# Single changes to a minibinder against a phage head-tail adaptor

The target was a phage head-tail adaptor.

Target sequence: MDPGKLNKRITFLLPPGGTDVDGFPQTEWRPGKDTWANVETENGRGFFGANAEMHANKAVFKCRYFKGLQRDWRVAYDGRQFQIEDAVNENGAGRFYVILCEEVPSGS

Starting binder sequence: SARLSIIKTFTRIVEERIARIRNKGIIRYAIGKLEEIIRAARENPGDVRILDRVIDELLELAGYLSEMAEIEANQ

The predicted pose of the binder on its target:
């Protein structure tokens, strides 16, 4: 893996839940870890996949491995949010994640 | 499997980007490269090392095509 290909900045978002420091319900996605990543997103210029009912844009992120990635996190990139569909430890080596995501609608 | 799902998504991204390229030589190269990459995955669907190599090759091809499309847009 060429480290120079990890040239975009992404932020993982932690899901709502629990209580804030004042004891009120925590209802917002919170910024978590920032990391460098390779980012490849679908361009949505009128393109639909093989299934016409699927309109969501997909993205694939590749970043350095870290402990504790959770499947219920989101990825924030370029003003867009993506939910995680799958993540793999590349070669089982603990060096890179490759993360398949689907864009969430605006205002989520 | 997660790796096969990632490969399918990257294949779609590559195909989408090829459709936007004007240069016939780049199109021919990209189609041939994509077919070679997909064949490796199809012939070795349970081989994690091969599938991860396929993913890396698709990632590289997608980035290359994005760069070529940007160059063409500026001509």
């Amino acid at each position: 893996m060429d480290p120079g290909k990890l040239n975009k900045r992404i932020t993982f978002l932690l899901p709502p839940g629990g209580t804030d420091v004042d004891g009120f319900p925590q209802t917002e996605w919170r910024p978590g870890k920032d990391t460098w990543a390779n980012v490849e997103t679908e361009n949505g210029r009128g393109f639909f996949g093989a299934n016409a009912e699927m309109h969501a844009n997909k993205a694939v992120f590749k970043c350095r491995y870290f402990k504790g990635l959770q499947r219920d996190w989101r990825v924030a990139y370029d003003g867009r949010q993506f939910q995680i569909e799958d993540a793999v430890n590349e070669n089982g080596a603990g060096r890179f994640y490759v993360i398949l995501c689907e864009e969430v609608p605006s205002g989520s | 499997s997660a790796r096969l799902s990632i490969i399918k998504t990257f294949t779609r991204i590559v195909e989408e980007r090829i459709a936007r390229i004007r240069n016939k030589g780049i199109i021919r190269y990209a189609i041939g490269k994509l077919e070679e990459i997909i064949r490796a995955a199809r012939e070795n669907p349970g081989d994690v090392r091969i599938l991860d190599r396929v993913i890396d090759e698709l990632l590289e091809l997608a980035g290359y095509l994005s760069e070529m499309a940007e160059i063409e847009a500026n001509q």

All structures and effects on binding described here were computed, and none has been measured experimentally.

## Ile6→Lys

Predicted affinity for the target fell sharply after Ile6→Lys. In the starting design, Ile6 on the binder's first helix rested against the target's Val88, Val98 and Leu100, a hydrophobic patch on its β-strands. With lysine there, the binder could not be placed reliably on the target. The likely cause was the cost of burying a charged group among nonpolar side chains, which cannot replace the water it gives up. The starting design remained the running best.

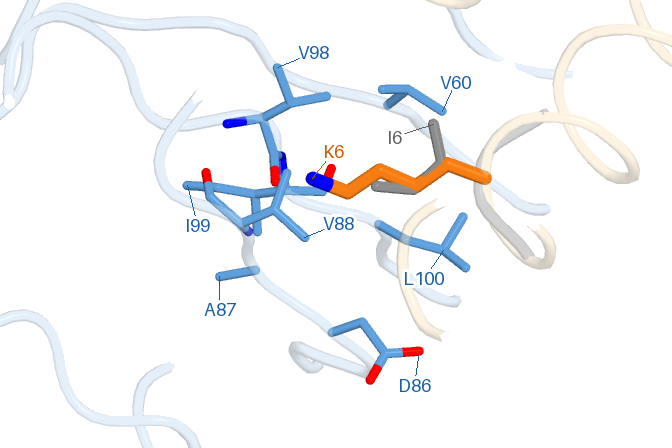
Ile6→Lys overlaid on the earlier design's pose, with the old side chain in gray, the new one in orange and target residues, including Val88, Val98 and Leu100, in blue. In every panel, a dashed line is a polar contact in that particular model; the text goes by what most predictions agree on, which may be fewer bonds.

## Ile55→Lys

For binding to the target, Ile55→Lys was predicted to be highly detrimental. Ile55, on the binder's third helix, had leaned on the target's Val98, and the lysine variant had no well-defined bound arrangement. Binder residues Ile6 and Ile55 reached the same valine from different helices, so this change probably put a charge into the same hydrophobic cluster. It was not kept.

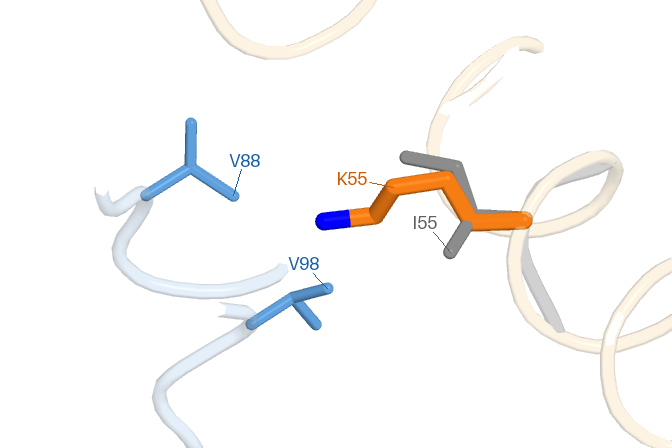
Ile55→Lys overlaid on the earlier design's pose, beside the target's Val88 and Val98.

## Ile31→Glu

Following Ile31→Glu, the modelled complex was more stable. Position 31 lay on the binder's second helix, and neither side chain made a consistent contact with the target, so the contacts did not explain the gain. Glutamate generally suits a water-exposed helix surface better than isoleucine, but that was only a possible reason here. This variant became the running best.

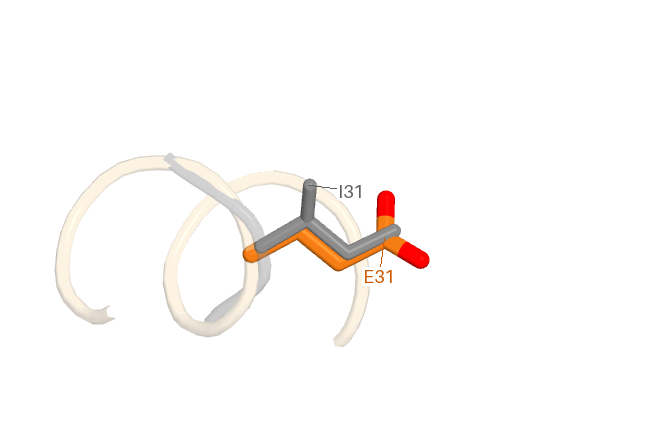
Ile31→Glu on the binder, with no target residue near enough to be drawn.

## Leu59→Val

Set against the running best, the Leu59→Val variant was predicted to be a much weaker binder. Leu59, on the binder's third helix, had lain against the target's Asn38 and Lys62, whereas the valine variant gave no dependable model of the complex. Hydrophobic character alone was evidently not enough. Valine is shorter and branches next to the backbone, so it may have fallen short of the target while also suiting the helix less well. Leucine stayed.

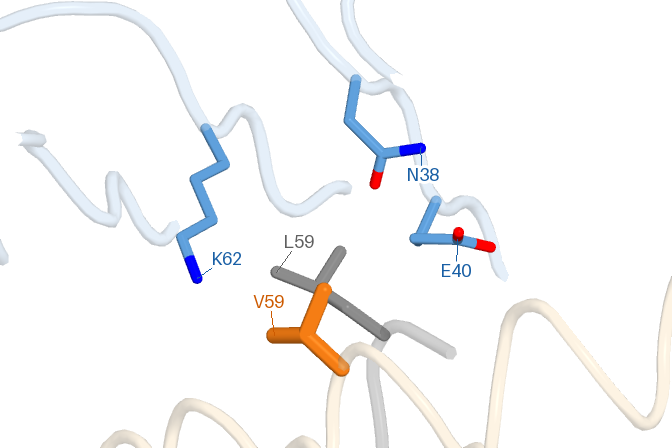
Leu59→Val with the target's Asn38, Glu40 and Lys62.

## Glu67→Arg

Computed affinity was reduced after Glu67→Arg. Neither residue at this site on the binder's third helix held a steady contact with the target in this comparison. Elsewhere, binder Leu59 lost its contact with the target's Asn38. Reversing the charge may have shifted how the helix sat, but the contacts offered no firm explanation. The change was dropped.

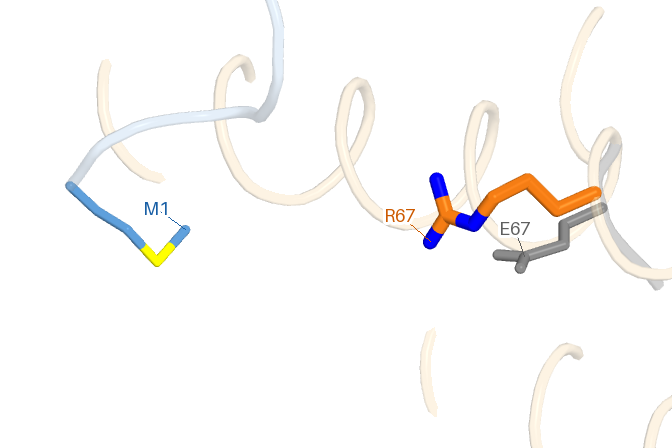
Glu67→Arg with the target's Met1.

## Ser5→Arg

For binding to the target, Ser5→Arg was predicted to be beneficial. Ser5, on the binder's first helix, had only grazed the target's Asp86 and Leu100. Arginine formed a salt bridge with Asp86, and its length and positive charge probably accounted for the gain by engaging an acidic group that serine had left largely unused. The change joined Ile31→Glu in the running best.

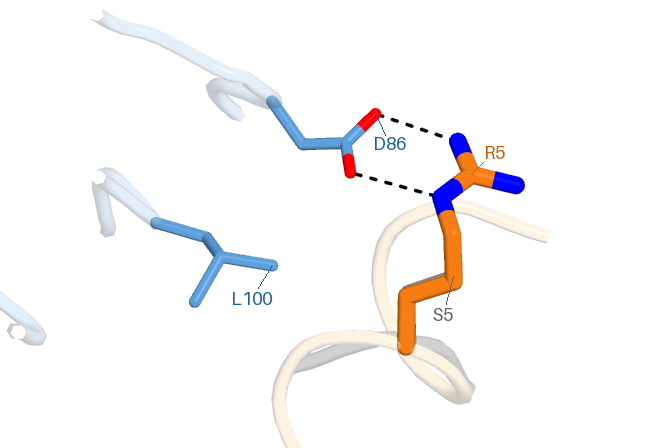
Ser5→Arg with the target's Asp86 and Leu100.

## Phe10→Arg

Following Phe10→Arg, the complex was predicted to be far less stable. Phe10, on the binder's first helix, had pressed against the target's Glu40 and Val60, and no convincing binding mode emerged with arginine. A nearby glutamate can make arginine look attractive, but the site also included a nonpolar valine. Burying a charge against it probably cost more than any pairing with Glu40 could repay. The running best was unchanged.

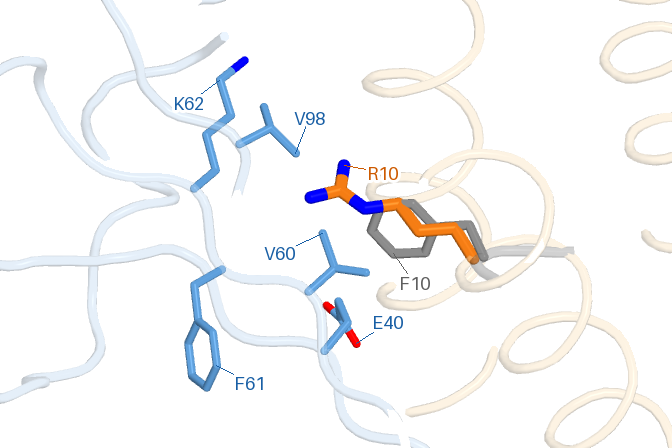
Phe10→Arg overlaid on the earlier design's pose, among target residues including Glu40, Val60 and Lys62.

## Arg3→Gln

The Arg3→Gln variant was expected to bind much more weakly than the running best. Arg3, near the start of the binder's first helix, had both rested on the target's Val88 and made a hydrogen bond to the backbone of its Asn89. Glutamine preserved the packing but lost the hydrogen bond. This suggested that the bond, perhaps helped by arginine's reach and charge, was an important anchor. Arginine was retained.

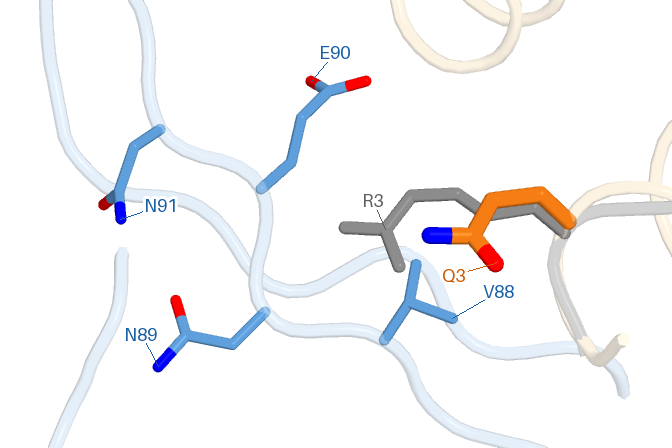
Arg3→Gln with the target's Val88, Asn89, Glu90 and Asn91.

## Phe10→Leu

Predicted affinity improved greatly after Phe10→Leu. Where the binder's phenylalanine had touched both Glu40 and Val60 of the target, leucine touched only Val60. Meanwhile, binder Leu59 exchanged its contact with the target's Asn38 for one with Glu40.

A plausible reading was that leucine kept the nonpolar character that arginine had lacked, while its smaller size let the first and third helices settle better onto the target. A bulkier side chain with more neighbours need not be the better fit. The change was carried forward with Ile31→Glu and Ser5→Arg.

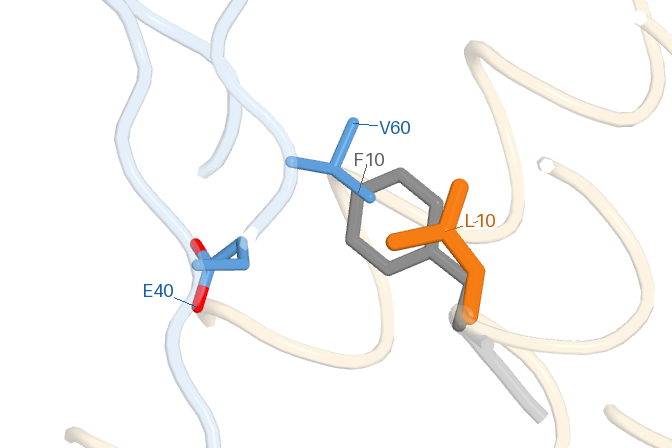
Phe10→Leu with the target's Glu40 and Val60.

## Asp52→His

For binding to the target, Asp52→His was computed to be about neutral. Asp52, on the binder's third helix, had made a hydrogen bond to the backbone of the target's Asn91, but it also lay against the target's similarly charged Glu90. Histidine still touched Glu90, without the repulsion or the hydrogen bond. In addition, binder Ile13 gained contact with target Thr41, and binder Ile6 lost contact with target Val88. These gains and losses may have cancelled, and the change was not adopted.

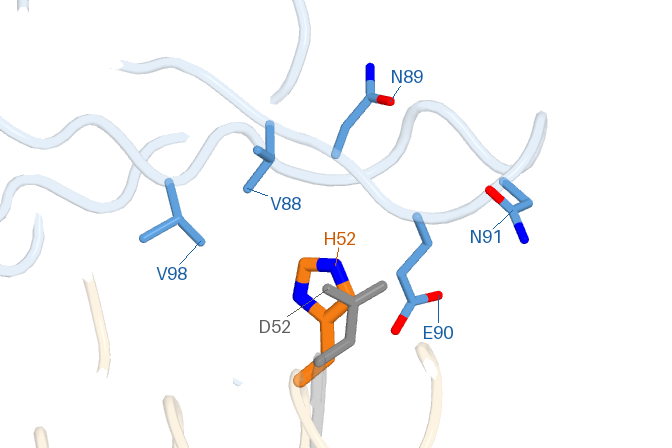
Asp52→His among target residues including Val88, Glu90 and Asn91.

## Tyr64→Trp

Following Tyr64→Trp, the modelled complex was about equally stable. Tyr64, on the binder's third helix, had just brushed Pro3 in the target's N-terminal loop, and tryptophan found no lasting contact. The larger ring apparently had little to engage at this edge of the interface. The running best kept its tyrosine.

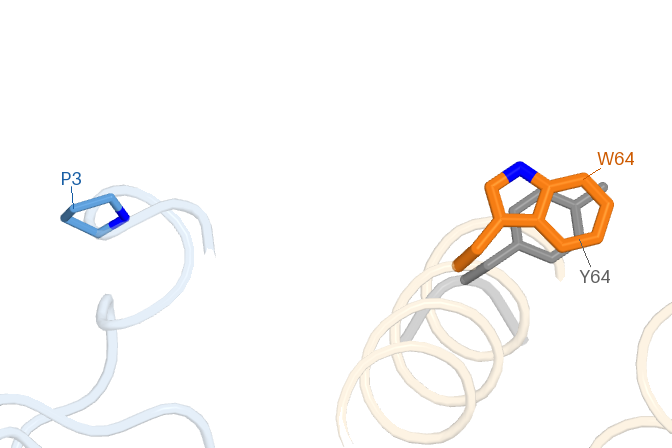
Tyr64→Trp with the target's Pro3.

## Arg12→His

Set against the running best, the Arg12→His variant was predicted to be a roughly equivalent binder. Arg12, on the binder's first helix, had formed a salt bridge with Glu42 in a target loop, which histidine scarcely reached. Losing the bridge seemed to cost little, possibly because water competes well for charged groups at the rim of an interface. Arginine stayed.

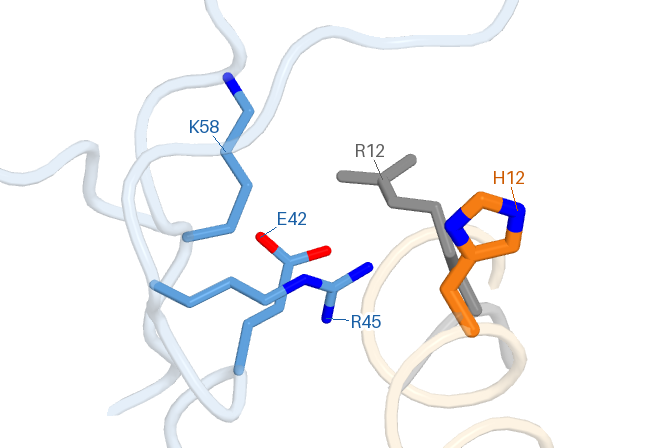
Arg12→His with the target's Glu42, Arg45 and Lys58.

## Leu59→Met

Predicted affinity was essentially unchanged after Leu59→Met. In the running best, binder Leu59 lay against the target's Glu40 and Lys62. Methionine kept the Lys62 contact and met the target's Asn38 and Val60 in place of Glu40. Taken with the valine result, this suggested that the site needed a nonpolar side chain of sufficient length but allowed some freedom in its exact partners. Leucine was retained.

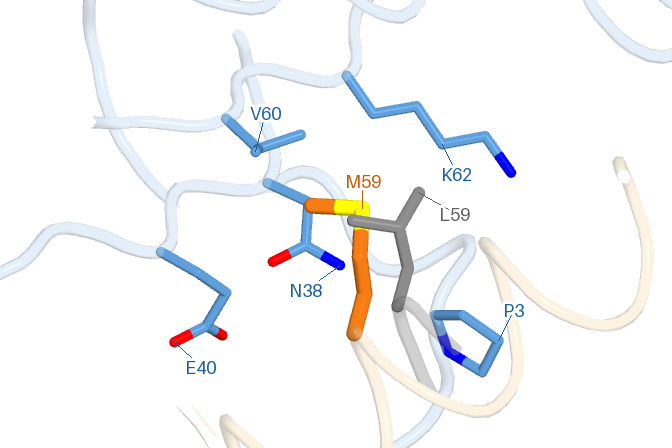
Leu59→Met among target residues including Asn38, Glu40, Val60 and Lys62.

## Arg17→Ser

For binding to the target, Arg17→Ser was predicted to be close to neutral. Arg17, on the binder's first helix, had made a salt bridge with the target's Glu40 and a hydrogen bond to the backbone of its Thr41. Serine had no persistent contact, but binder Thr9 now reached target Val60, and binder Ile13 reached target Glu40 and Thr41. This new packing may have offset the lost polar interactions. The change was not carried forward.

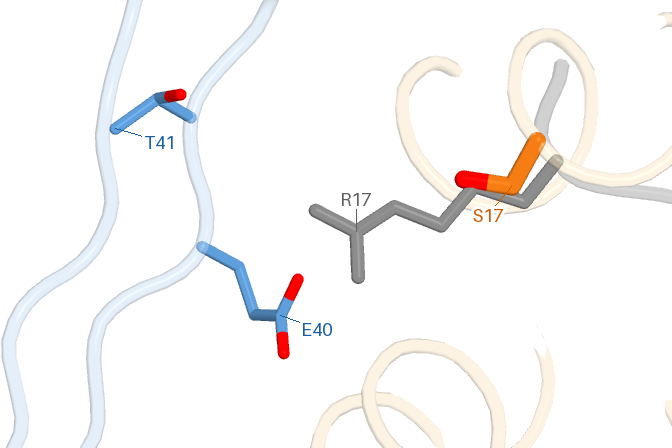
Arg17→Ser with the target's Glu40 and Thr41.

## Arg17→Val

Following Arg17→Val, the complex was computed to be about as stable as with the running best. Valine also gave up the salt bridge and hydrogen bond without engaging the target, and binder Thr9 and Ile13 gained the same contacts as in the serine variant. Since a polar and a nonpolar replacement behaved alike, the adjustment probably came from removing the long arginine. The running best stood.

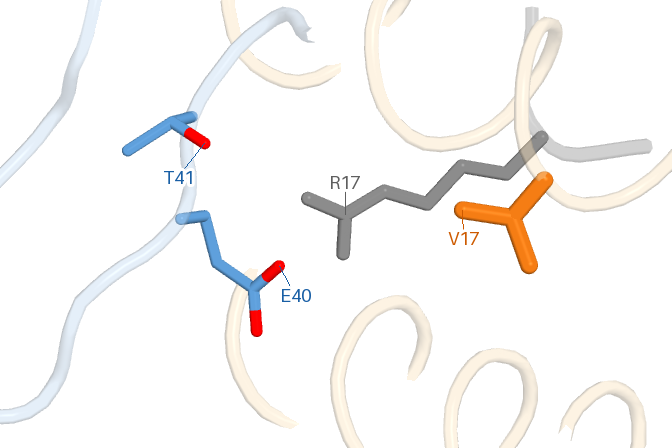
Arg17→Val with the target's Glu40 and Thr41.

## Tyr64→Ser

The Tyr64→Ser variant was expected to bind about as well as the running best. Serine sat against the target's Pro3, which tyrosine had only skimmed, and binder Ile13 gained contacts with the target's Glu40 and Thr41. These additions brought no clear benefit. Together with the tryptophan result, this suggested that side-chain size mattered little at position 64. The change was not kept.

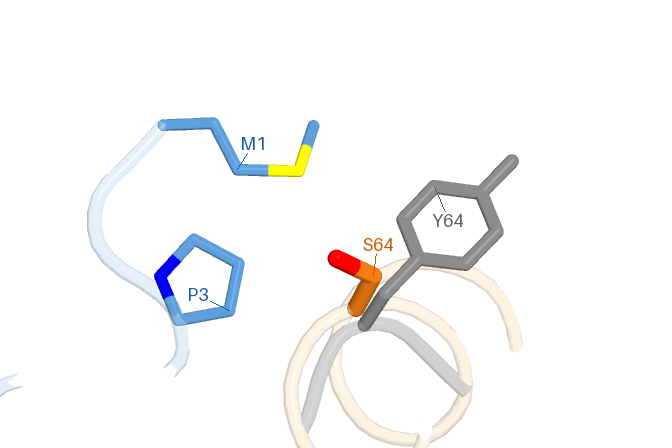
Tyr64→Ser with the target's Met1 and Pro3.

## Ile31→Glu + Ser5→Arg + Phe10→Leu

The best design overall carried Ile31→Glu + Ser5→Arg + Phe10→Leu. It was predicted to bind far better than the starting design, and its interface was modelled with confidence.

Final binder sequence: SARLRIIKTLTRIVEERIARIRNKGIIRYAEGKLEEIIRAARENPGDVRILDRVIDELLELAGYLSEMAEIEANQ

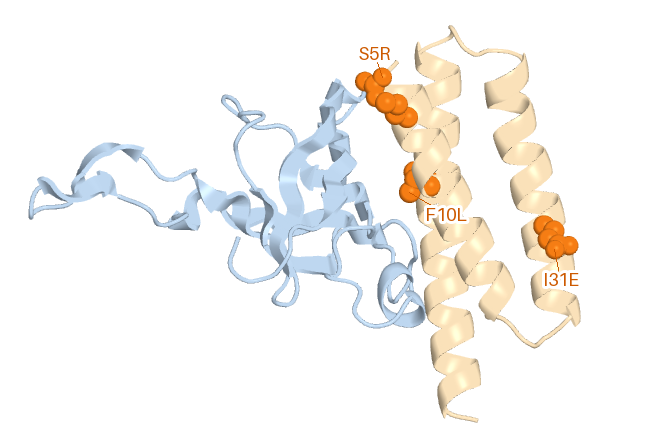
The final complex, with the target in pale blue, the binder in pale orange and the side chains introduced by Ile31→Glu + Ser5→Arg + Phe10→Leu as orange spheres.

## What this target wants from a binder

The predictions favored a binder whose first and third helices laid nonpolar side chains across the target's strands. Binder Ile6 and Ile55 covered the patch formed by target Val60, Val88, Val98 and Leu100. At binder position 10, facing target Val60, leucine was much preferred to phenylalanine. Position 59, against target Lys62, appeared to need the reach of leucine or methionine.

Around that core, the predictions favored arginine at binder position 3, bonded to the backbone of target Asn89, and at position 5, paired with target Asp86. They also preferred glutamate at binder positions 31 and 67, for less clear reasons, although Glu67 did touch the target's Met1 and Pro3 in the final model. Binder positions 12, 17, 52 and 64 tolerated the replacements tried, even where a salt bridge or hydrogen bond disappeared.

The changes to avoid, by these predictions, were a positive charge at binder position 6, 10 or 55, shortening Leu59 to valine, giving up Arg3's backbone hydrogen bond and, less severely, reversing the charge of Glu67.